The target is a C-type lysozyme inhibitor domain-containing protein from an unclassified Thioclava, shown here as a sequence that may be one domain of the whole protein. Its sequence is as follows: MLTATYHCERGAEVHAAYLNDTDPQRAVVFLQGRLVVMSHIRSADGAKYAEDGEGEAGYVWWTRGAQAMLDWIAEDGEVQPLLRACRQE

The site combines strands and loops. An acidic loop holds D52, E54 and E56, with glycines between them. The neighbouring strands present greasy and aromatic side chains, among them V60, W62, M69 and I73, interspersed with the basic residues K48 and R64. R42 lies at one edge.

The binder is a nanobody, numbered sequentially along the chain shown, and the trials start from this sequence: QVQLVETGGGLVQAGGSLRLSCAASGNISSFISLGWYRQAPGKQRELVAAINAGGITKYADSVQGRFTISRDNAKNAVYLQMNSLTPEDTAVYFCNARALSDRDEPGVYDYWGQGTQVTVSS

Structure prediction before any mutation:
Amino acid sequence: MLTATYHCERGAEVHAAYLNDTDPQRAVVFLQGRLVVMSHIRSADGAKYAEDGEGEAGYVWWTRGAQAMLDWIAEDGEVQPLLRACRQE
Amino acid sequence: QVQLVETGGGLVQAGGSLRLSCAASGNISSFISLGWYRQAPGKQRELVAAINAGGITKYADSVQGRFTISRDNAKNAVYLQMNSLTPEDTAVYFCNARALSDRDEPGVYDYWGQGTQVTVSS
């Protein structure tokens, strides 16, 4: 298990743990007072994680090197950017 | 461009079973969601079953308990096991894959197969 802390715009701070020994690989990200479990999605550039859930809406956490971004996918598939400038300490 | 190819459709008697398969040209670990939809004559296309990257499934009420969606990332395939079929399950069944865009072009994109006919005789 690898952990990381990211500093983002507007003073936001994101704590993440990466579980690389599971299939699929997972990220656990502390957001809005809860732990959000996300499953890895293969991407050509960096790593992308989508929230596990029965619901249609959910968080997406994207990393590339020390950079990261947080998006929200609405029920209708619209992507809402939440944090676009996160950087690992 | 992703291509999806459905197989396993056909004619079956009521009460019977079929297994649909969907082969993808792209790596299915790249999709946020994979699923099956169907469209019967005179009706709108409807969701039958979906499975997300974490393995969580969702089913239409009309098929709950009778149909099972699964994925096999190693075989790059998605399956729909259909049991206890009734004539009302008669439809063209479509494989669907939903992708997230790259980070610079926010959006969700859907890819569709050409469909496979399932006909359930009474």

Every structure and every verdict on binding below is computed; nothing has been measured. Each trial modifies the parent sequence, meaning the best design so far, and its swaps are carried forward only where the text says so.

### Trial 1: K58R+S101G

K58, in CDR2, only skims the target's E56, while S101, in CDR3, makes a backbone hydrogen bond to the target's K48. Grafting K58R+S101G onto the parent sequence is predicted to improve its grip on the target, and both swaps are carried forward. R58 now forms a salt bridge with the target's E56 and a side-chain hydrogen bond to the backbone of E54; G101 keeps the bond to K48. The new charge pairing probably helps, though the two swaps are not separated.

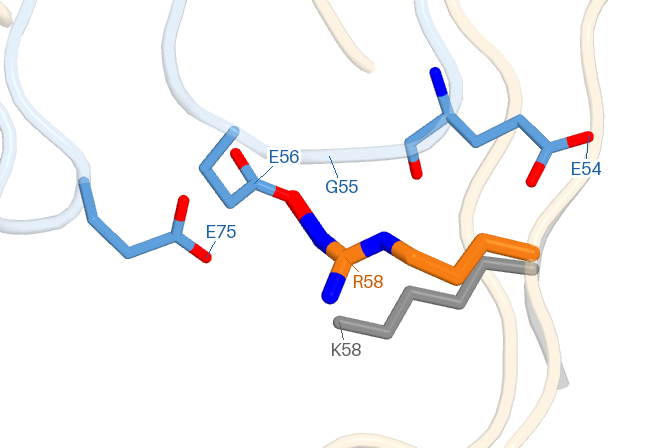
K58R beside the target's E54, G55, E56 and E75, with the old side chain in gray, the new one in orange and the target in blue. In every panel, a dashed line is a polar contact in that particular model; the description keeps to bonds found in a majority of the models.

### Trial 2: R103F

R103, in CDR3, rests against the target's M69. Introduced into the binder, R103F gives a predicted affinity that is improved, and the swap joins the parent sequence. F103 now lies against the target's W62, T63, R64, Q67, A68 and M69, and the binder's D104 gains a salt bridge with the target's R64. An aromatic side chain likely suits this largely greasy patch better than a charged one.

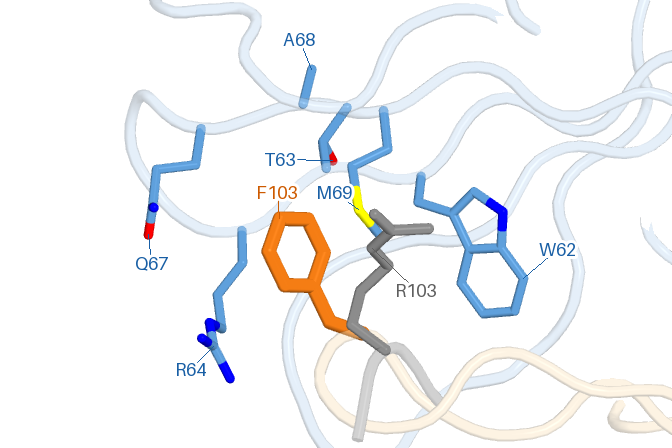
R103F with the old binder laid onto the new pose, near the target's W62, T63, R64, Q67, A68 and M69.

### Trial 3: L100Y+G101N

L100, in CDR3, sits against the target's K48, V60 and W62, and its neighbour G101 holds the backbone bond to K48. Next to the parent sequence, the L100Y+G101N variant is predicted to bind the target far worse. Y100 actually gains contacts, including a side-chain hydrogen bond to the target's D71, but N101 loses its backbone bond to K48. That loss may matter, although Y100 makes a backbone bond to K48 itself and the swaps are not tested apart.

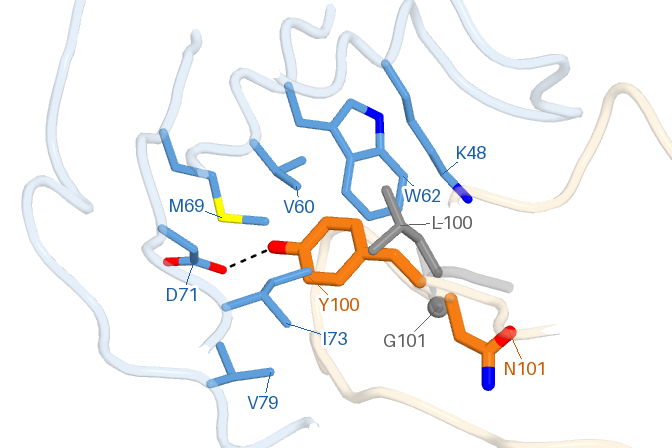
L100Y and G101N near the target's K48, V60, W62, M69, D71, I73 and V79.

### Trial 4: S29G+R58G

S29, in CDR1, pairs backbone to backbone with the target's R42 and also rests against it. R58 carries the salt bridge to the target's E56. Grafting S29G+R58G onto the parent sequence is predicted to loosen its grip on the target. G29 keeps the backbone pairing, whereas G58 no longer reaches the target. Losing a charge partner for E56 is a plausible cause, but S29G could contribute.

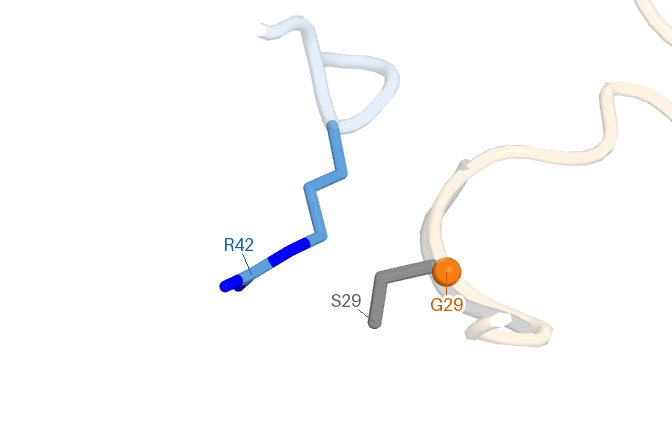
S29G beside the target's R42.

### Trial 5: I56V

I56, in CDR2, leans on the target's E54. Introduced into the binder, I56V gives a predicted affinity that is about the same, so the parent sequence stands. V56 touches the target's D52, G53 and E54 only lightly. Elsewhere, the binder's R98 exchanges its salt bridge with the target's E56 for a hydrogen bond to the backbone of E75. Valine is only slightly smaller than isoleucine and equally greasy, which may be why little changes.

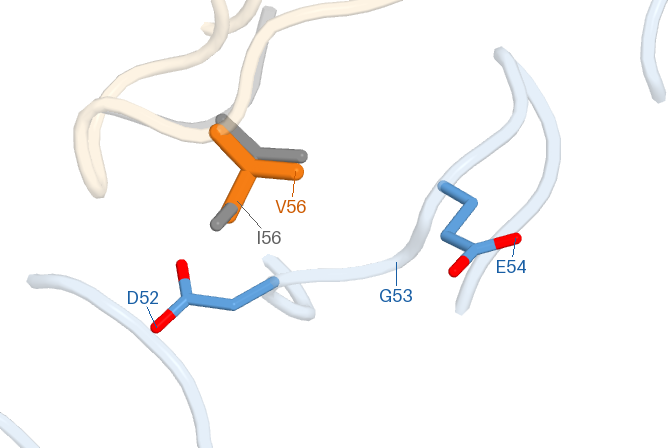
I56V near the target's D52, G53 and E54.

### Trial 6: F103Q+P106A

F103 covers the target's patch from W62 to M69, and P106, also in CDR3, touches the target's W62 and R84. Next to the parent sequence, the F103Q+P106A variant is predicted to bind the target far worse. Q103 keeps M69 and adds a hydrogen bond to the target's R64, while A106 loses its contacts. A polar side chain probably cannot replace the greasy cover of phenylalanine, though the share due to P106A is unknown.

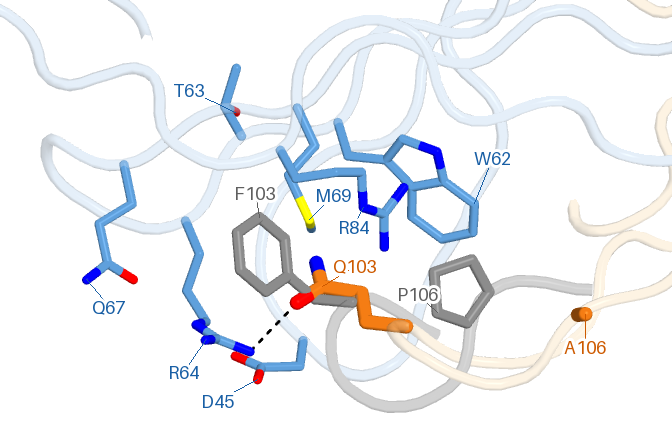
F103Q and P106A near the target's D45, W62, T63, R64, Q67, M69 and R84.

### Trial 7: R58G+D102E

R58 again starts with its salt bridge to the target's E56, and D102, in CDR3, lightly brushes the target's W62. Grafting R58G+D102E onto the parent sequence is predicted to weaken its hold on the target. G58 makes no lasting contact, while E102 gains a salt bridge with the target's K48. The new charge pair apparently does not make up for the one lost at E56, if R58G is indeed the costly swap.

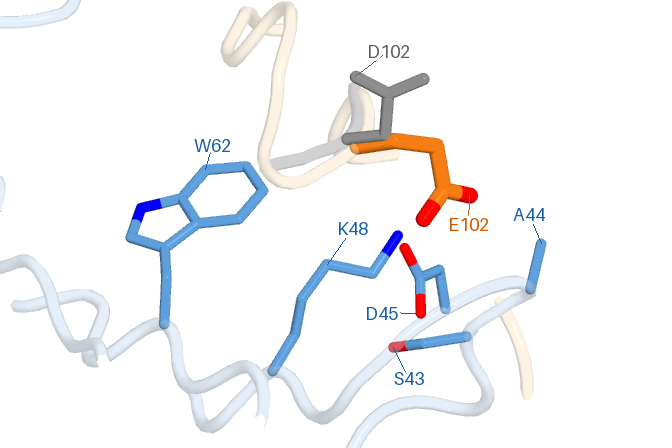
D102E near the target's S43, A44, D45, K48 and W62.

### Trial 8: I32Y+I56V

I32, in CDR1, sits against the target's I41 and A50, and I56 leans on the target's E54. Introduced into the binder, I32Y+I56V gives a predicted affinity that is roughly conserved, and neither swap is kept. Y32 spreads over the target's I41, A50, E56, V60 and I73 and bonds through its side chain to the backbone of E56. Meanwhile R58 gives up its contact with E54, which may offset the gain.

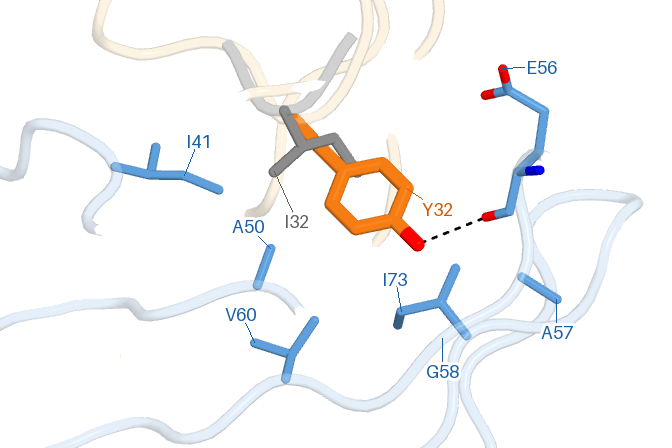
I32Y near the target's I41, A50, E56, A57, G58, V60 and I73.

### Trial 9: G101K+G107N

G101 makes its backbone bond to the target's K48, and G107, further along CDR3, grazes the target's W62 and V79. Next to the parent sequence, the G101K+G107N variant is expected to bind the target far worse. K101 loses the backbone bond, and the binder's F103 no longer touches the target's Q67 and A68. A long side chain at 101 may disturb this stretch of CDR3, but G107N cannot be excluded as a cause.

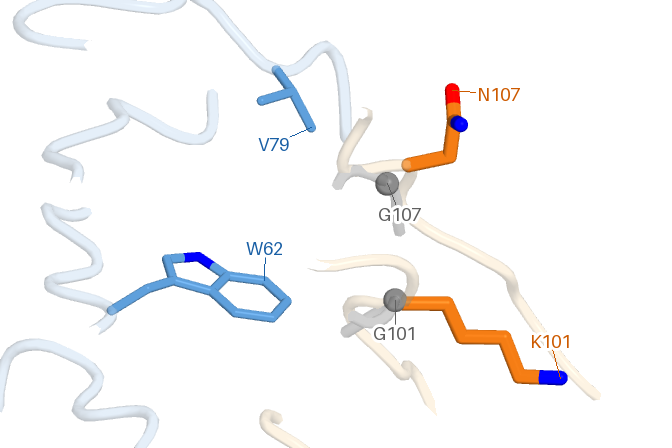
G101K and G107N near the target's W62 and V79.

### Trial 10: G101T+F103Y

The same G101 bond to the target's K48 is at stake here, together with F103's cover of the target's W62 to M69. Grafting G101T+F103Y onto the parent sequence is predicted to leave its grip on the target about unchanged. T101 retains the backbone bond. Y103 retains every contact of F103 and adds a side-chain hydrogen bond to the backbone of the target's A68. Another large aromatic ring plausibly fills the same role.

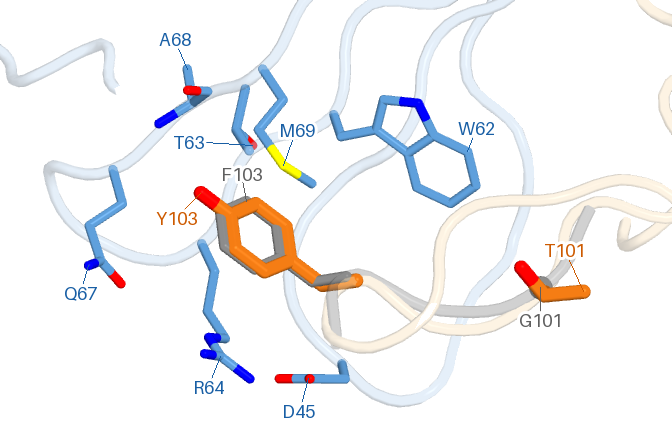
F103Y and G101T near the target's D45, W62, T63, R64, Q67, A68 and M69.

### Trial 11: S29P

S29 holds the target's R42 through backbone pairing and side-chain contact. Introduced into the binder, S29P gives a predicted affinity that is compromised. P29 touches nothing on the target; the binder's S30 bonds to the backbone of R42 instead, but the binder's N27 loses its own contact there. The missing backbone pairing is the likely cost.

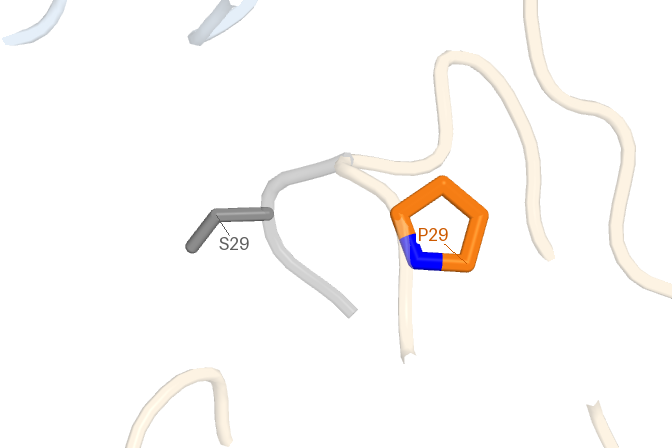
S29P with the old binder laid onto the new pose, where no target residue lies close enough to be drawn.

### Trial 12: N52Y+G101R

N52, in CDR2, hydrogen-bonds through its side chain to the backbone of the target's G53, and G101 bonds to the target's K48. Next to the parent sequence, the N52Y+G101R variant is predicted to bind the target far worse. Y52 shifts to the target's D52 and the backbone of G55, while R101 loses the backbone bond to K48. That lost bond is a reasonable suspect, with N52Y unresolved.

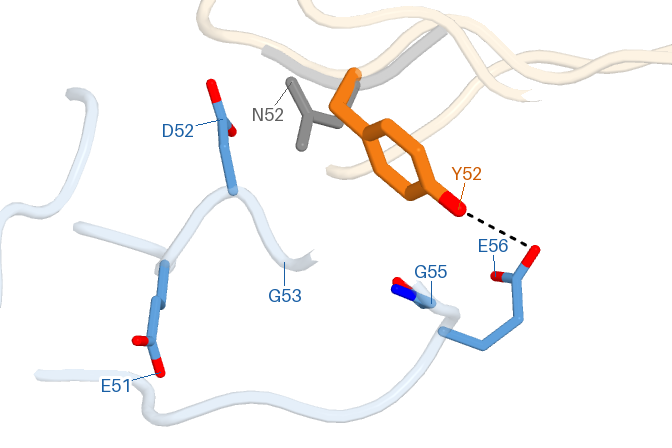
N52Y near the target's E51, D52, G53, G55 and E56.

### Trial 13: D102I+F103T

D102 brushes the target's W62, and F103 covers the patch around it. Grafting D102I+F103T onto the parent sequence is predicted to loosen its grip on the target severely. The modelled complex is too uncertain for the new contacts to be read, so they cannot explain the result or divide it between the swaps.

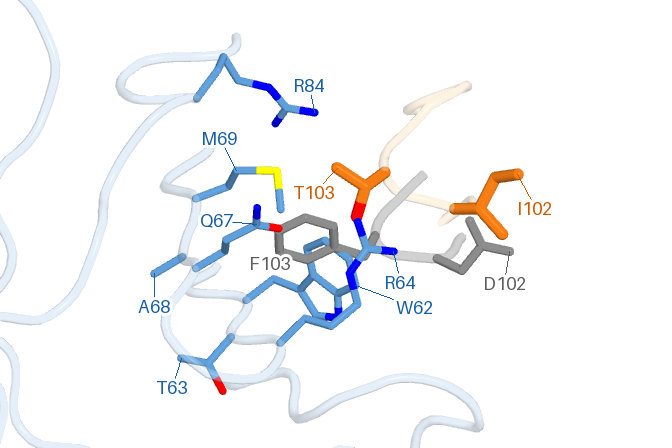
F103T and D102I near the target's W62, T63, R64, Q67, A68, M69 and R84.

### Trial 14: G54D

G54, in CDR2, lightly touches the target's P24, R26, S39 and D52. Introduced into the binder, G54D gives a predicted affinity that is reduced. D54 bonds through its side chain to the backbone of the target's G53, but it also sits close to the target's D52. Repulsion between the two acids may be part of the cost.

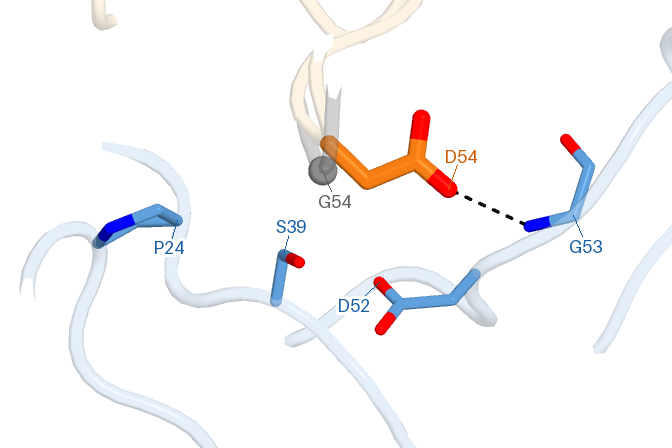
G54D near the target's P24, S39, D52 and G53.

### Trial 15: S29T+F103Q

S29 pairs with the target's R42, and F103 covers the target's W62 to M69. Next to the parent sequence, the S29T+F103Q variant is predicted to bind the target worse. T29 keeps the backbone pairing, but Q103 retains only M69, and the binder's D104 loses its salt bridge with the target's R64. The shrunken greasy contact at 103 is the likelier cause, though S29T is not isolated.

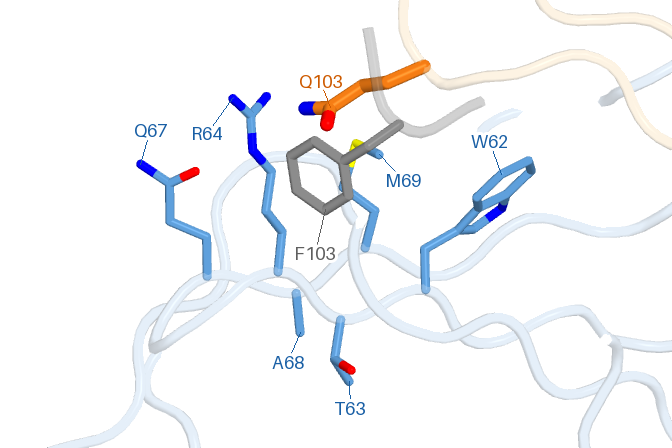
F103Q near the target's W62, T63, R64, Q67, A68 and M69.

### Trial 16: S33R+F103M

S33, in CDR1, just grazes the target's E56, and F103 occupies its usual patch. Grafting S33R+F103M onto the parent sequence is predicted to improve its grip on the target, and both swaps are carried forward. R33 forms a salt bridge with the target's E56, while M103 touches the same six residues as F103 did. The added charge pair is a likely contributor, but the effect of F103M is not separated from it.

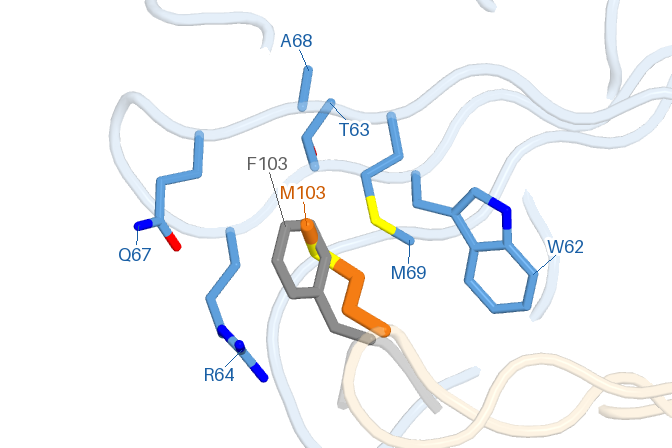
F103M near the target's W62, T63, R64, Q67, A68 and M69.

### Trial 17: S29D

S29 still pairs with the target's R42 and rests against it. Introduced into the binder, S29D gives a predicted affinity that is much the same. D29 keeps both contacts and adds a salt bridge with R42. Why this extra pairing brings no visible gain is not clear from the contacts.

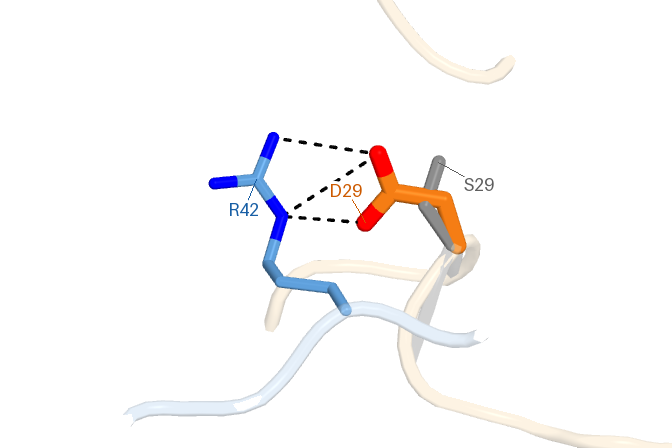
S29D beside the target's R42.

### Trial 18: G54S

G54 lightly touches the target's R26, S39 and D52. Next to the parent sequence, the G54S variant is predicted to bind the target worse. S54 touches the same three residues just as lightly, so the contacts do not explain the loss. Serine is uncharged, so repulsion cannot be the whole story at this position.

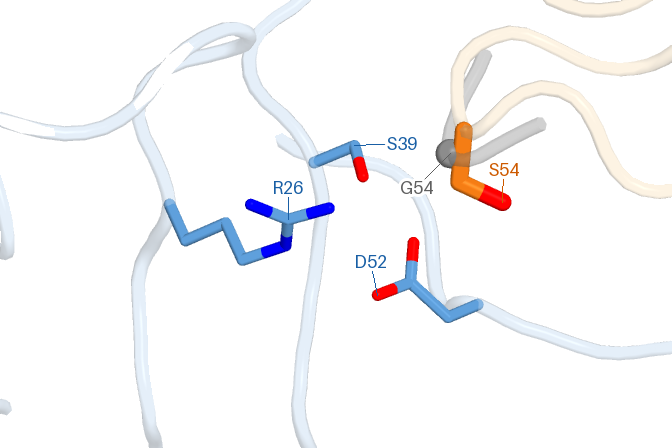
G54S near the target's R26, S39 and D52.

### Trial 19: S29D+G107S

S29 holds the target's R42, and G107 skims the target's V79. Grafting S29D+G107S onto the parent sequence is predicted to leave its grip on the target about unchanged. D29 again gains the salt bridge with R42, and S107 brushes the target's W62 and V79. The binder's R98 loses its salt bridge with the target's E56, which may cancel any benefit.

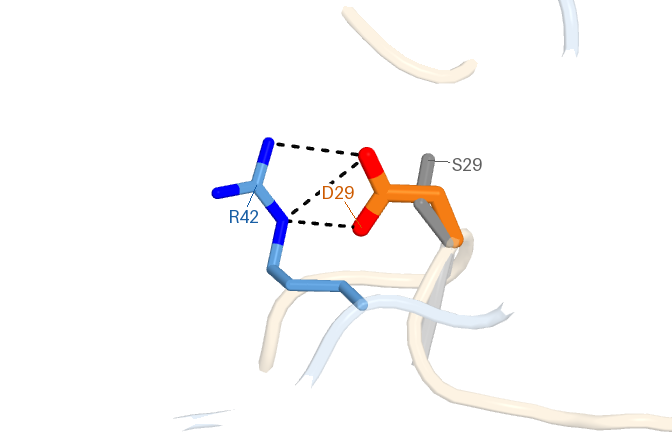
S29D beside the target's R42.

### What this target wants from a binder

The best design overall is the one from trial 16, which carries S33R, K58R, S101G and R103M relative to the start. It is predicted to bind far better than the starting design, with moderate confidence in its interface. Its sequence is: QVQLVETGGGLVQAGGSLRLSCAASGNISSFIRLGWYRQAPGKQRELVAAINAGGITRYADSVQGRFTISRDNAKNAVYLQMNSLTPEDTAVYFCNARALGDMDEPGVYDYWGQGTQVTVSS

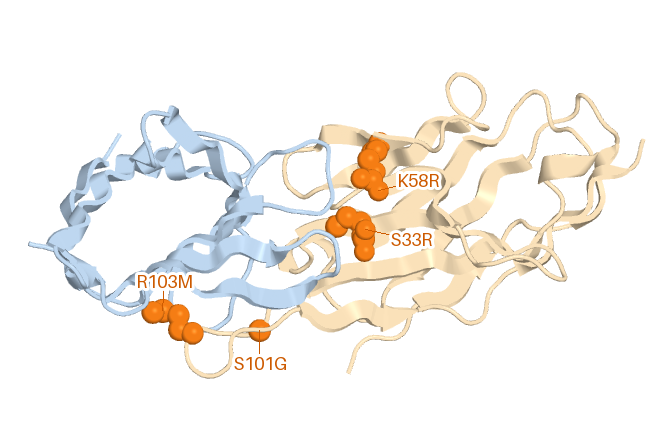
The whole final complex, with the target in pale blue, the binder in pale orange and the changed side chains as orange spheres.

The predictions favor a large, greasy side chain at 103, over the target's W62 and M69. Phenylalanine improves on arginine there by itself; tyrosine and methionine also appear in designs that hold or gain, while both glutamine variants and the threonine variant lose, always alongside another swap.

At 101, they favor a residue that keeps the backbone bond to the target's K48. Serine, glycine and threonine do so; asparagine, lysine and arginine do not, and each of those comes with a large predicted loss, though never alone.

The target's acidic loop calls for positive charge. Arginines at 33, 58 and 98 all reach E56 in the final model, and both designs lacking R58 fare worse, again with a second swap present. G54 is best left alone, since aspartate and serine each cost affinity by themselves in the predictions. Position 56 tolerates valine.

At 29, the backbone pairing with the target's R42 seems worth protecting: proline breaks it and loses, whereas serine and aspartate keep it and perform alike.